The target was the SseB protein N-terminal domain-containing protein from Propionibacteriaceae.

Target sequence: MPAPLSPIGGDMGDADPRVRAALAACLTNDPDAYRRSYLAAVSTLCAGARLFMPVMTDAEGEIGAVKLTNEQGSTALLAFTGIDSLTAWDSRARPVPGRLPELAATVTEVGADALLLDVAGPAPLVIGSDVLKPIEGGRRLVKLDDGWGWACSRDLA

Starting nanobody, numbered sequentially along the chain: EVQLVESGGGTVQPGGSLRLSCEVSGTNIIILRMGWDRQAPGKQRELVATIFINGRIEYADSVKGRFAISRDKDKNTVYLEMNNLKPEDTAVYYCDVVSVDLEISRRLRSWGQGTQVTVSS

Predicted complex (target, then binder):
């Protein structure tokens, strides 16, 4: 069975600095800069970044993923780039490691509309279903000469 | 998008108090944090106080112990109670909100129009 996160694998839960830099670049109100940085951040996440999904136990002992729901009933699944950002949000949550395709599948399974990374900082990013659906289907966002495109992930299914 | 309605500024003597408020509205958003920046003449805009979605609060060192931020979750309204005001607190104060818009899948940072706070003897 897969082992939990442990020192043997060397993963102490630190965020990948390349992922953190990509998310920080999305901290702009300029729509053109945001779009370029957003697509670059998605591409970086597709390259195998390890994220954490928070898992919480409710008052009845049920274990589950965490969603936020707004007044319109739209929901976002929470995930974190590192233990530090998860702990900044809620130190009681159990971190469950996963990659973007697994989180995209979880968004679908729990009926959420989006994935929201690092909700309590340092650089929150929301990823919508238009990006999550191809990723769930085994595609990766790749840079082209004059834009962006979707490539198939070989031998991952 | 996000609309911000600010109120509560004015002129007071040193040692006086003011309360700022900012009501936040928008379609299909999640508010991640709310707070205030300020900008004095000839100075850079600085963060003053922020309350995050999880309730965590941060203050600039210059206002700790004198200012108190709070929110009314039901009305999406954030308040700044400013006590023991000093001439150095004279500035335009801007409501400063970070949200995500679930319709367009975008993080937005929004500032209000600003409200003047003047502390003069």
């Amino acid at each position: 069975m897969p082992a939990p996160l442990s020192p043997i694998g060397g993963d102490m839960g630190d965020a990948d600095p390349r992922v953190r830099a990509a998310l920080a670049a999305c901290l702009t109100n300029d729509p053109d800069a945001y779009r370029r940085s957003y697509l670059a951040a998605v591409s970086t996440l597709c390259a195998g970044a390890r994220l954490f999904m928070p898992v919480m136990t409710d008052a009845e002992g049920e274990i589950g993923a965490v969603k936020l729901t707004n007044e319109q009933g739209s929901t976002a699944l929470l995930a974190f780039t590192g233990i530090d950002s998860l702990t900044a949000w809620d130190s009681r949550a159990r971190p469950v490691p996963g990659r973007l395709p697994e989180l995209a599948a979880t968004v679908t399974e729990v009926g959420a509309d989006a994935l929201l990374l690092d909700v309590a900082g340092p650089a929150p990013l929301v990823i919508g279903s238009d990006v999550l659906k191809p990723i769930e289907g085994g595609r990766r966002l790749v840079k082209l000469d004059d834009g962006w495109g979707w490539a198939c992930s070989r031998d991952l299914a | 998008e996000v609309q911000l309605v600010e109120s509560g500024g004015g002129t007071v003597q040193p040692g006086g108090s003011l309360r700022l408020s900012c009501e936040v509205s928008g379609t299909n958003i999640i508010i991640l944090r709310m707070g205030w920046d300020r900008q004095a003449p000839g100075k850079q805009r600085e963060l003053v106080a922020t309350i995050f979605i999880n309730g965590r609060i941060e203050y600039a060192d210059s206002v700790k112990g004198r200012f108190a931020i709070s929110r009314d979750k039901d009305k999406n309204t954030v308040y700044l109670e400013m006590n023991n005001l000093k001439p150095e607190d004279t500035a335009v104060y801007y409501c400063d909100v970070v949200s995500v818009d679930l319709e367009i899948s975008r993080r937005l940072r929004s500032w209000g129009q600003g409200t003047q706070v003047t502390v003069s003897s």

All complexes were modeled, and the binding outcomes are predictions drawn from them rather than measurements.

## Mutant 1: N54→L

The CDR2 mutation N54→L was predicted to weaken binding greatly. N54 had hydrogen-bonded to the backbone of target A88 and W89, and the mutant could not be placed reliably. Leucine is similar in size but has no polar side-chain group, so the loss of those bonds was a likely cause.

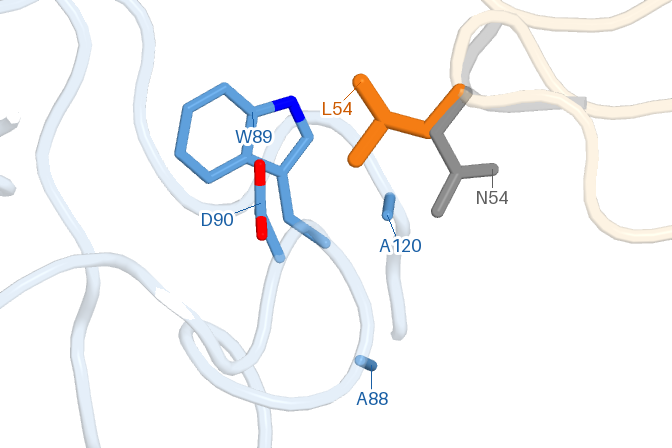
N54→L overlaid on the starting pose near target A88 and W89, with the old side chain gray, the new one orange and target residues blue. Each close-up shows one of several predicted models, with close polar atoms joined by dashes; the text goes by what most predictions agree on, which may be fewer bonds.

## Mutant 2: N28→H and N54→F

With N28→H in CDR1 and N54→F in CDR2, predicted affinity decreased sharply. N28 had hydrogen-bonded to target N70, Q72 and S74, and phenylalanine could not reproduce the polar contacts of N54. No dependable complex emerged, and the two effects could not be separated.

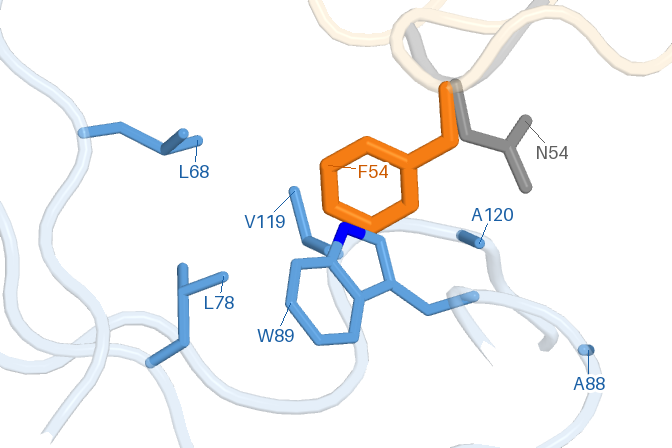
N54→F overlaid on the starting pose near target A88, W89 and V119.

## Mutant 3: R109→Y

In CDR3, R109→Y was expected to reduce affinity severely. R109 had bonded to target N29 through its own backbone, which tyrosine could in principle also do. That contact therefore did not explain the result, and the mutant's position on the target was uncertain.

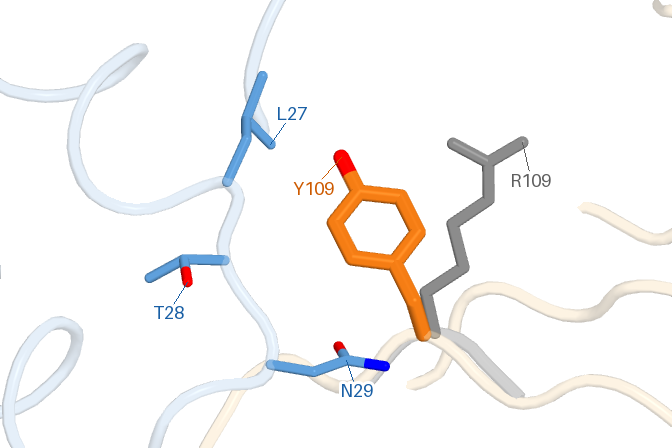
R109→Y overlaid on the starting pose beside target L27, T28 and N29.

## Mutant 4: N54→H

The N54→H mutant was predicted to bind far worse, and it had no well-defined binding mode. Histidine can form hydrogen bonds, so polarity alone appeared insufficient. The backbone of target A88 and W89 probably suited the size and geometry of an asparagine amide.

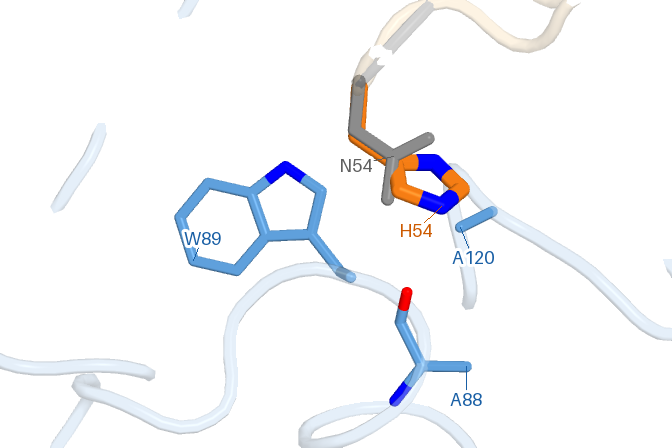
N54→H overlaid on the starting pose near target A88, W89 and A120.

## Mutant 5: V100→I

Predicted affinity decreased steeply with V100→I in CDR3. Valine had rested against target L116 and V126, whereas the mutant gave no trustworthy complex. Isoleucine is also hydrophobic but one carbon larger, which suggested that this patch had little spare room.

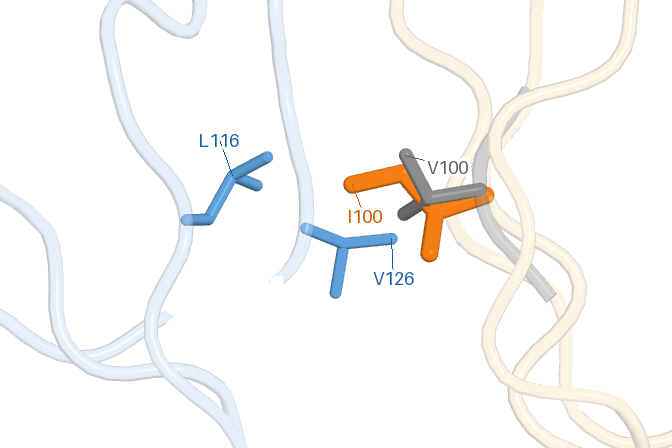
V100→I overlaid on the starting pose against target L116 and V126.

## Mutant 6: N28→G and D101→N

Together, N28→G in CDR1 and D101→N in CDR3 were predicted to strengthen binding. Glycine gave up the hydrogen bonds of N28 and only grazed target N70 and Q72, while position 101 made no persistent contact before or after. Binder I30, L32 and L102 gained packing against target N70, L116 and A76, respectively. Binder V100 lost target L116, and binder R106 lost target N29 and P31.

A more flexible CDR1 or the removal of a negative charge may have let the loops resettle, but neither mutation was tested alone. The double mutant replaced the starting design as the current lead.

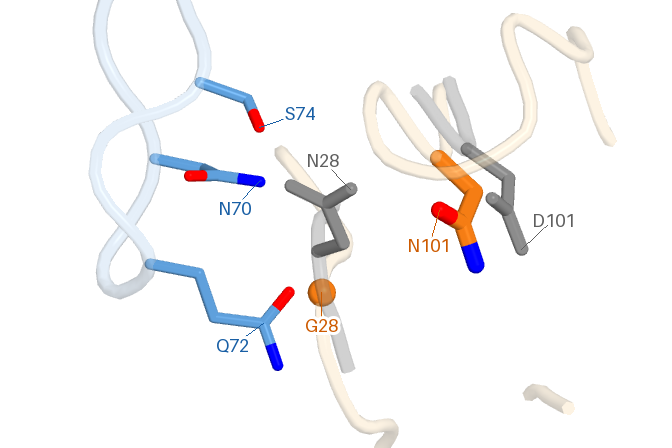
N28→G and D101→N, shown with target N70, Q72 and S74.

## Mutant 7: S105→V

Adding S105→V in CDR3 was expected to reduce affinity. Serine had only brushed target D113, A114, V126 and G128, whereas valine sat against V126 and G128. The added packing did not pay off, perhaps because a branched, nonpolar residue suited this part of the loop poorly.

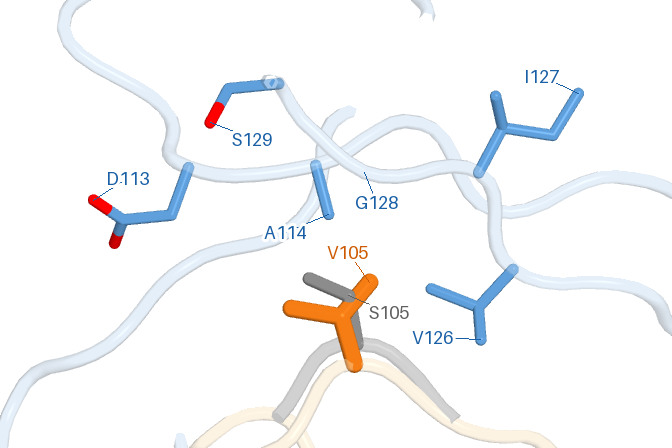
S105→V near target D113, A114, V126 and G128.

## Mutant 8: E103→D

Predicted affinity increased with E103→D in CDR3. Both residues hydrogen-bonded to target N70 and S74 and lay against Q72, so the contacts did not explain the gain. The shorter aspartate may have had less freedom to lose on binding. This mutant became the current lead.

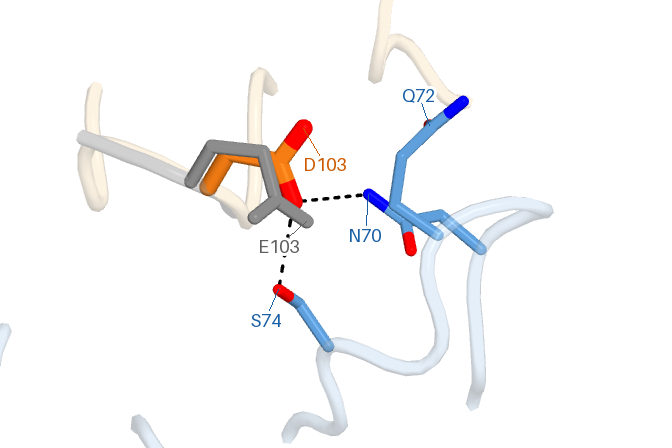
E103→D beside target N70, Q72 and S74.

## Mutant 9: F52→I

The CDR2 mutation F52→I left predicted affinity essentially unchanged. Isoleucine kept the contact with target A120, suggesting that an aromatic ring was dispensable. Binder L102 gained packing with target V126, and binder S105 gained hydrogen bonds to target Y34 and G128. In exchange, binder R56 and D103 lost their respective bonds to target A120 and N70, and binder V98 parted from target L27. The current lead retained F52.

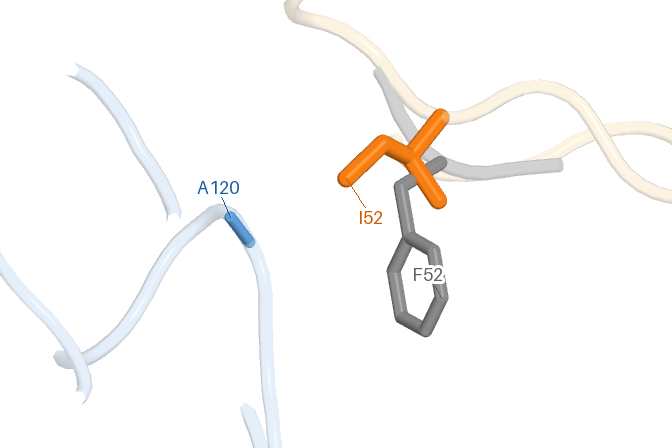
F52→I next to target A120.

## Mutant 10: R56→N

R56→N, also in CDR2, was predicted to weaken binding greatly. Arginine had hydrogen-bonded to the target backbone at A120, and asparagine bonded at A88 instead. Binder S105 and R106 gained hydrogen bonds, but binder F52, V98 and D103 lost interactions with target A120, L27 and N70, respectively. Unlike F52→I, this mutation removed the contacts of both positions 52 and 56 with A120, which may have mattered.

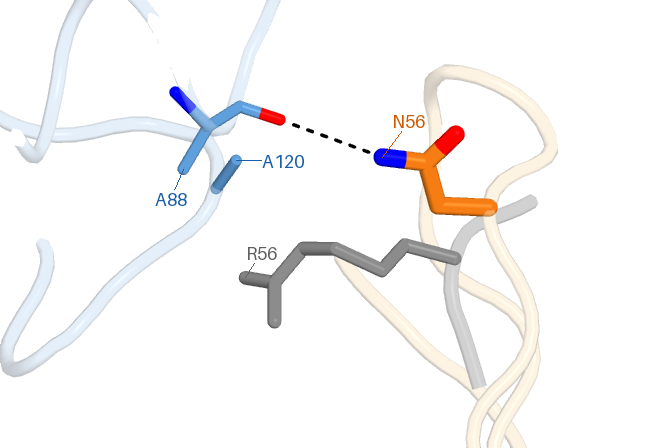
R56→N with target A88 and A120.

## Mutant 11: N54→Y

A large decrease in predicted affinity followed N54→Y. In the current lead, N54 had nestled against target W89 while bonding to the backbone of A88 and W89. The mutant could not be positioned with confidence, consistent with a site that favored a compact amide over a bulky ring.

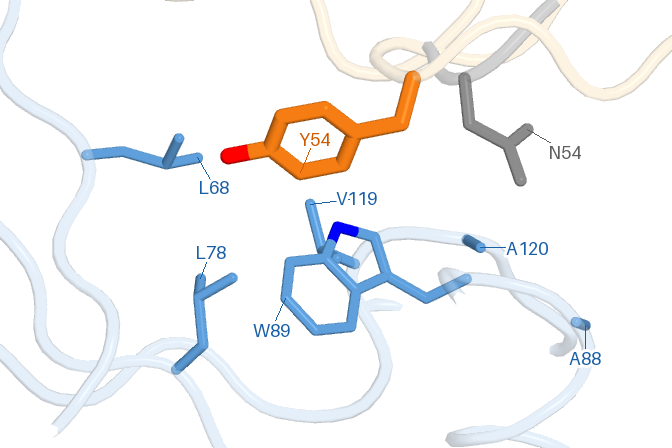
N54→Y among target L68, L78, A88 and W89.

## Mutant 12: I53→L and V98→L

The mutant combining I53→L in CDR2 with V98→L in CDR3 was predicted to bind much worse. I53 had contacted target V119 and A120, and V98 had contacted target L27. No reliable complex was obtained even though both positions stayed hydrophobic. Side-chain shape probably mattered, but either mutation could have been responsible.

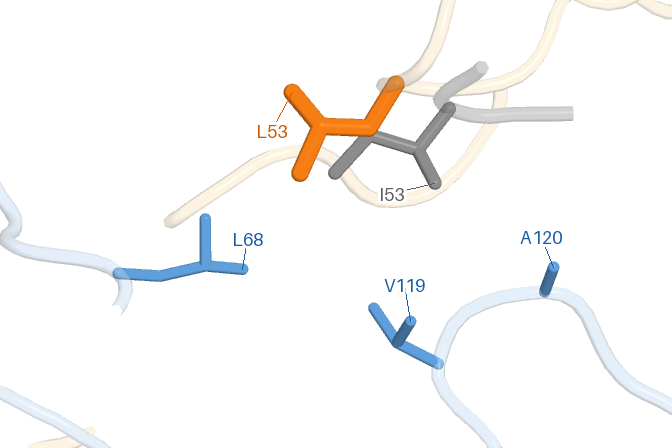
I53→L near target L68, V119 and A120.

## Mutant 13: F52→Y and R56→K

Pairing F52→Y with R56→K was expected to reduce affinity sharply. Both original residues had engaged target A120, and the mutant's placement was unresolved. Tyrosine adds a hydroxyl, while lysine keeps the positive charge but lacks arginine's broad hydrogen-bonding group. Either difference might have disturbed the site.

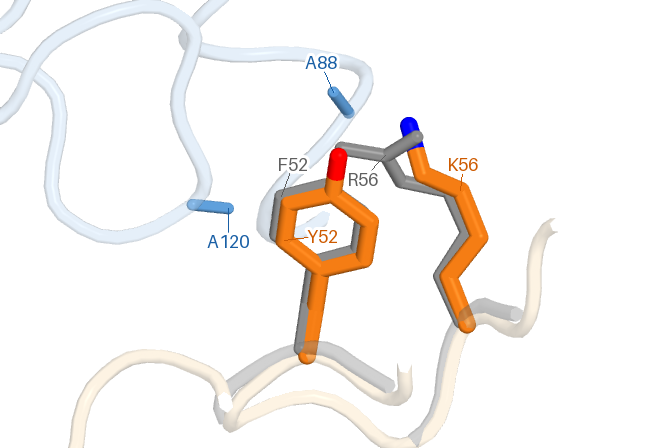
F52→Y and R56→K with target A88 and A120.

## Mutant 14: S105→G

With S105→G, the nanobody was predicted to bind worse. Glycine kept faint contacts with target V126 and G128 but not with D113 or A114, and binder R33 gained a hydrogen bond to the backbone of target P122. Since valine was also unfavorable, serine may have offered a useful balance of small size, polarity and restraint on the loop.

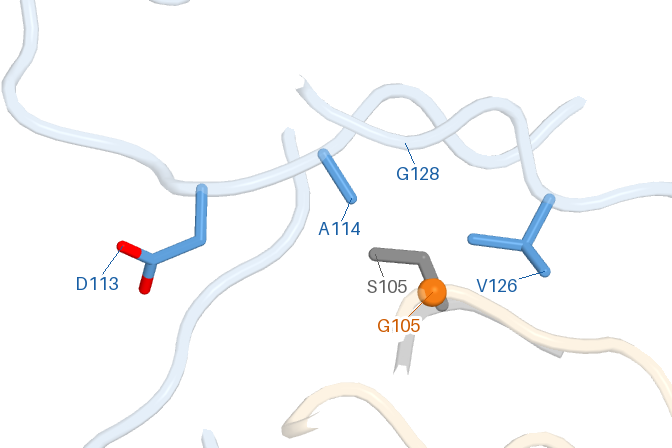
S105→G near target D113, A114, V126 and G128.

## Mutant 15: R56→S

R56→S decreased predicted affinity. Serine lost the bond to target A120 and found no lasting partner. The surrounding contacts shifted as they had with R56→N, including the separation of binder F52 from A120. Both results suggested that arginine's reach was useful, although the contacts did not explain why serine cost less than asparagine.

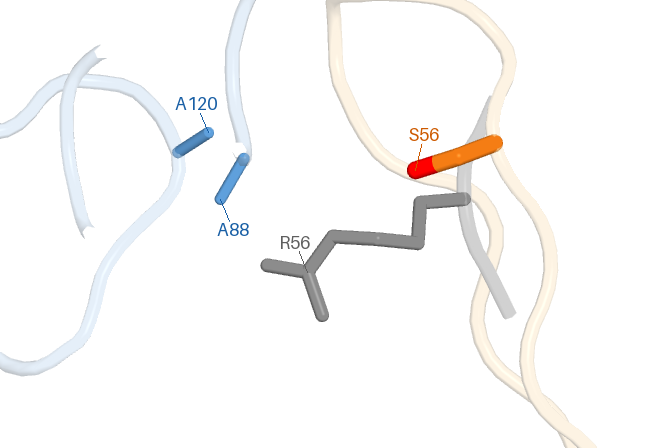
R56→S with target A88 and A120.

## Mutant 16: R107→L

The CDR3 mutation R107→L was expected to enhance affinity greatly. Arginine had hydrogen-bonded to the backbone of target C26 and T28 and lain against L27 and Y34. Leucine kept the packing with target Y34 and the bond from its own backbone to that residue, and it added contact with target P124. Elsewhere, binder R33 gained a bond to the backbone of target P122, binder L102 reached target N70, and binder R109 lost packing with target N29.

The rings of Y34 and P124 probably suited a hydrophobic neighbor better than a charged one, which is costly to remove from water. This mutant became the current lead.

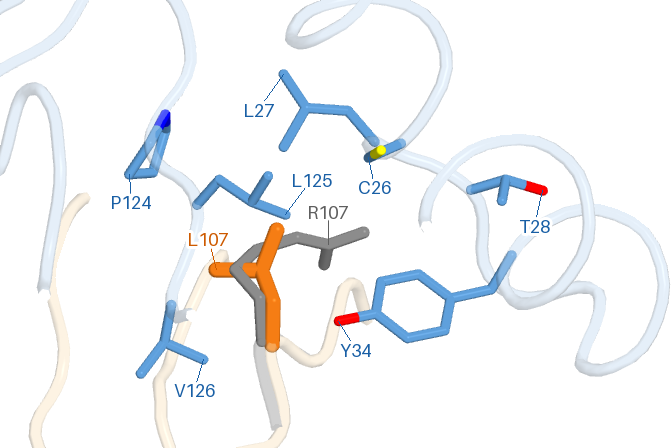
R107→L among target C26, L27, T28, Y34 and P124.

## The resulting design

The best design carried N28→G, D101→N, E103→D and R107→L, and it was predicted to bind far better than the starting nanobody.

Final sequence: EVQLVESGGGTVQPGGSLRLSCEVSGTGIIILRMGWDRQAPGKQRELVATIFINGRIEYADSVKGRFAISRDKDKNTVYLEMNNLKPEDTAVYYCDVVSVNLDISRLLRSWGQGTQVTVSS

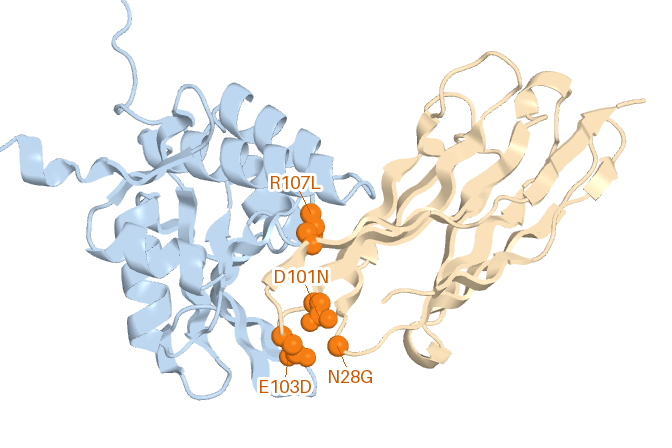
The final complex, with the target pale blue, the binder pale orange and side chains that differ from the start as orange spheres.

The predictions favored a binder with closely fitted hydrophobic side chains in all three loops. In the confidently modeled final interface, binder I30 and L32 met target L68, L116 and P124, while binder F52 and I53 covered target V119 to G121. In CDR3, V98, V100 and L102 met target L27, V126 and A76, respectively, and leucine was preferred to arginine at 107, beside target Y34 and P124.

At the binder's polar positions, the predictions favored asparagine at 54 and arginine at 56 for bonding to the target backbone, aspartate at 103 for target N70 and S74, and serine at 105. They also favored G28 and N101 as a pair. They disfavored leucine or rings at 54, short side chains at 56, valine or glycine at 105 and tyrosine at 109. Even conservative changes were poorly tolerated at 100, at 53 and 98 together, and at 52 and 56 together.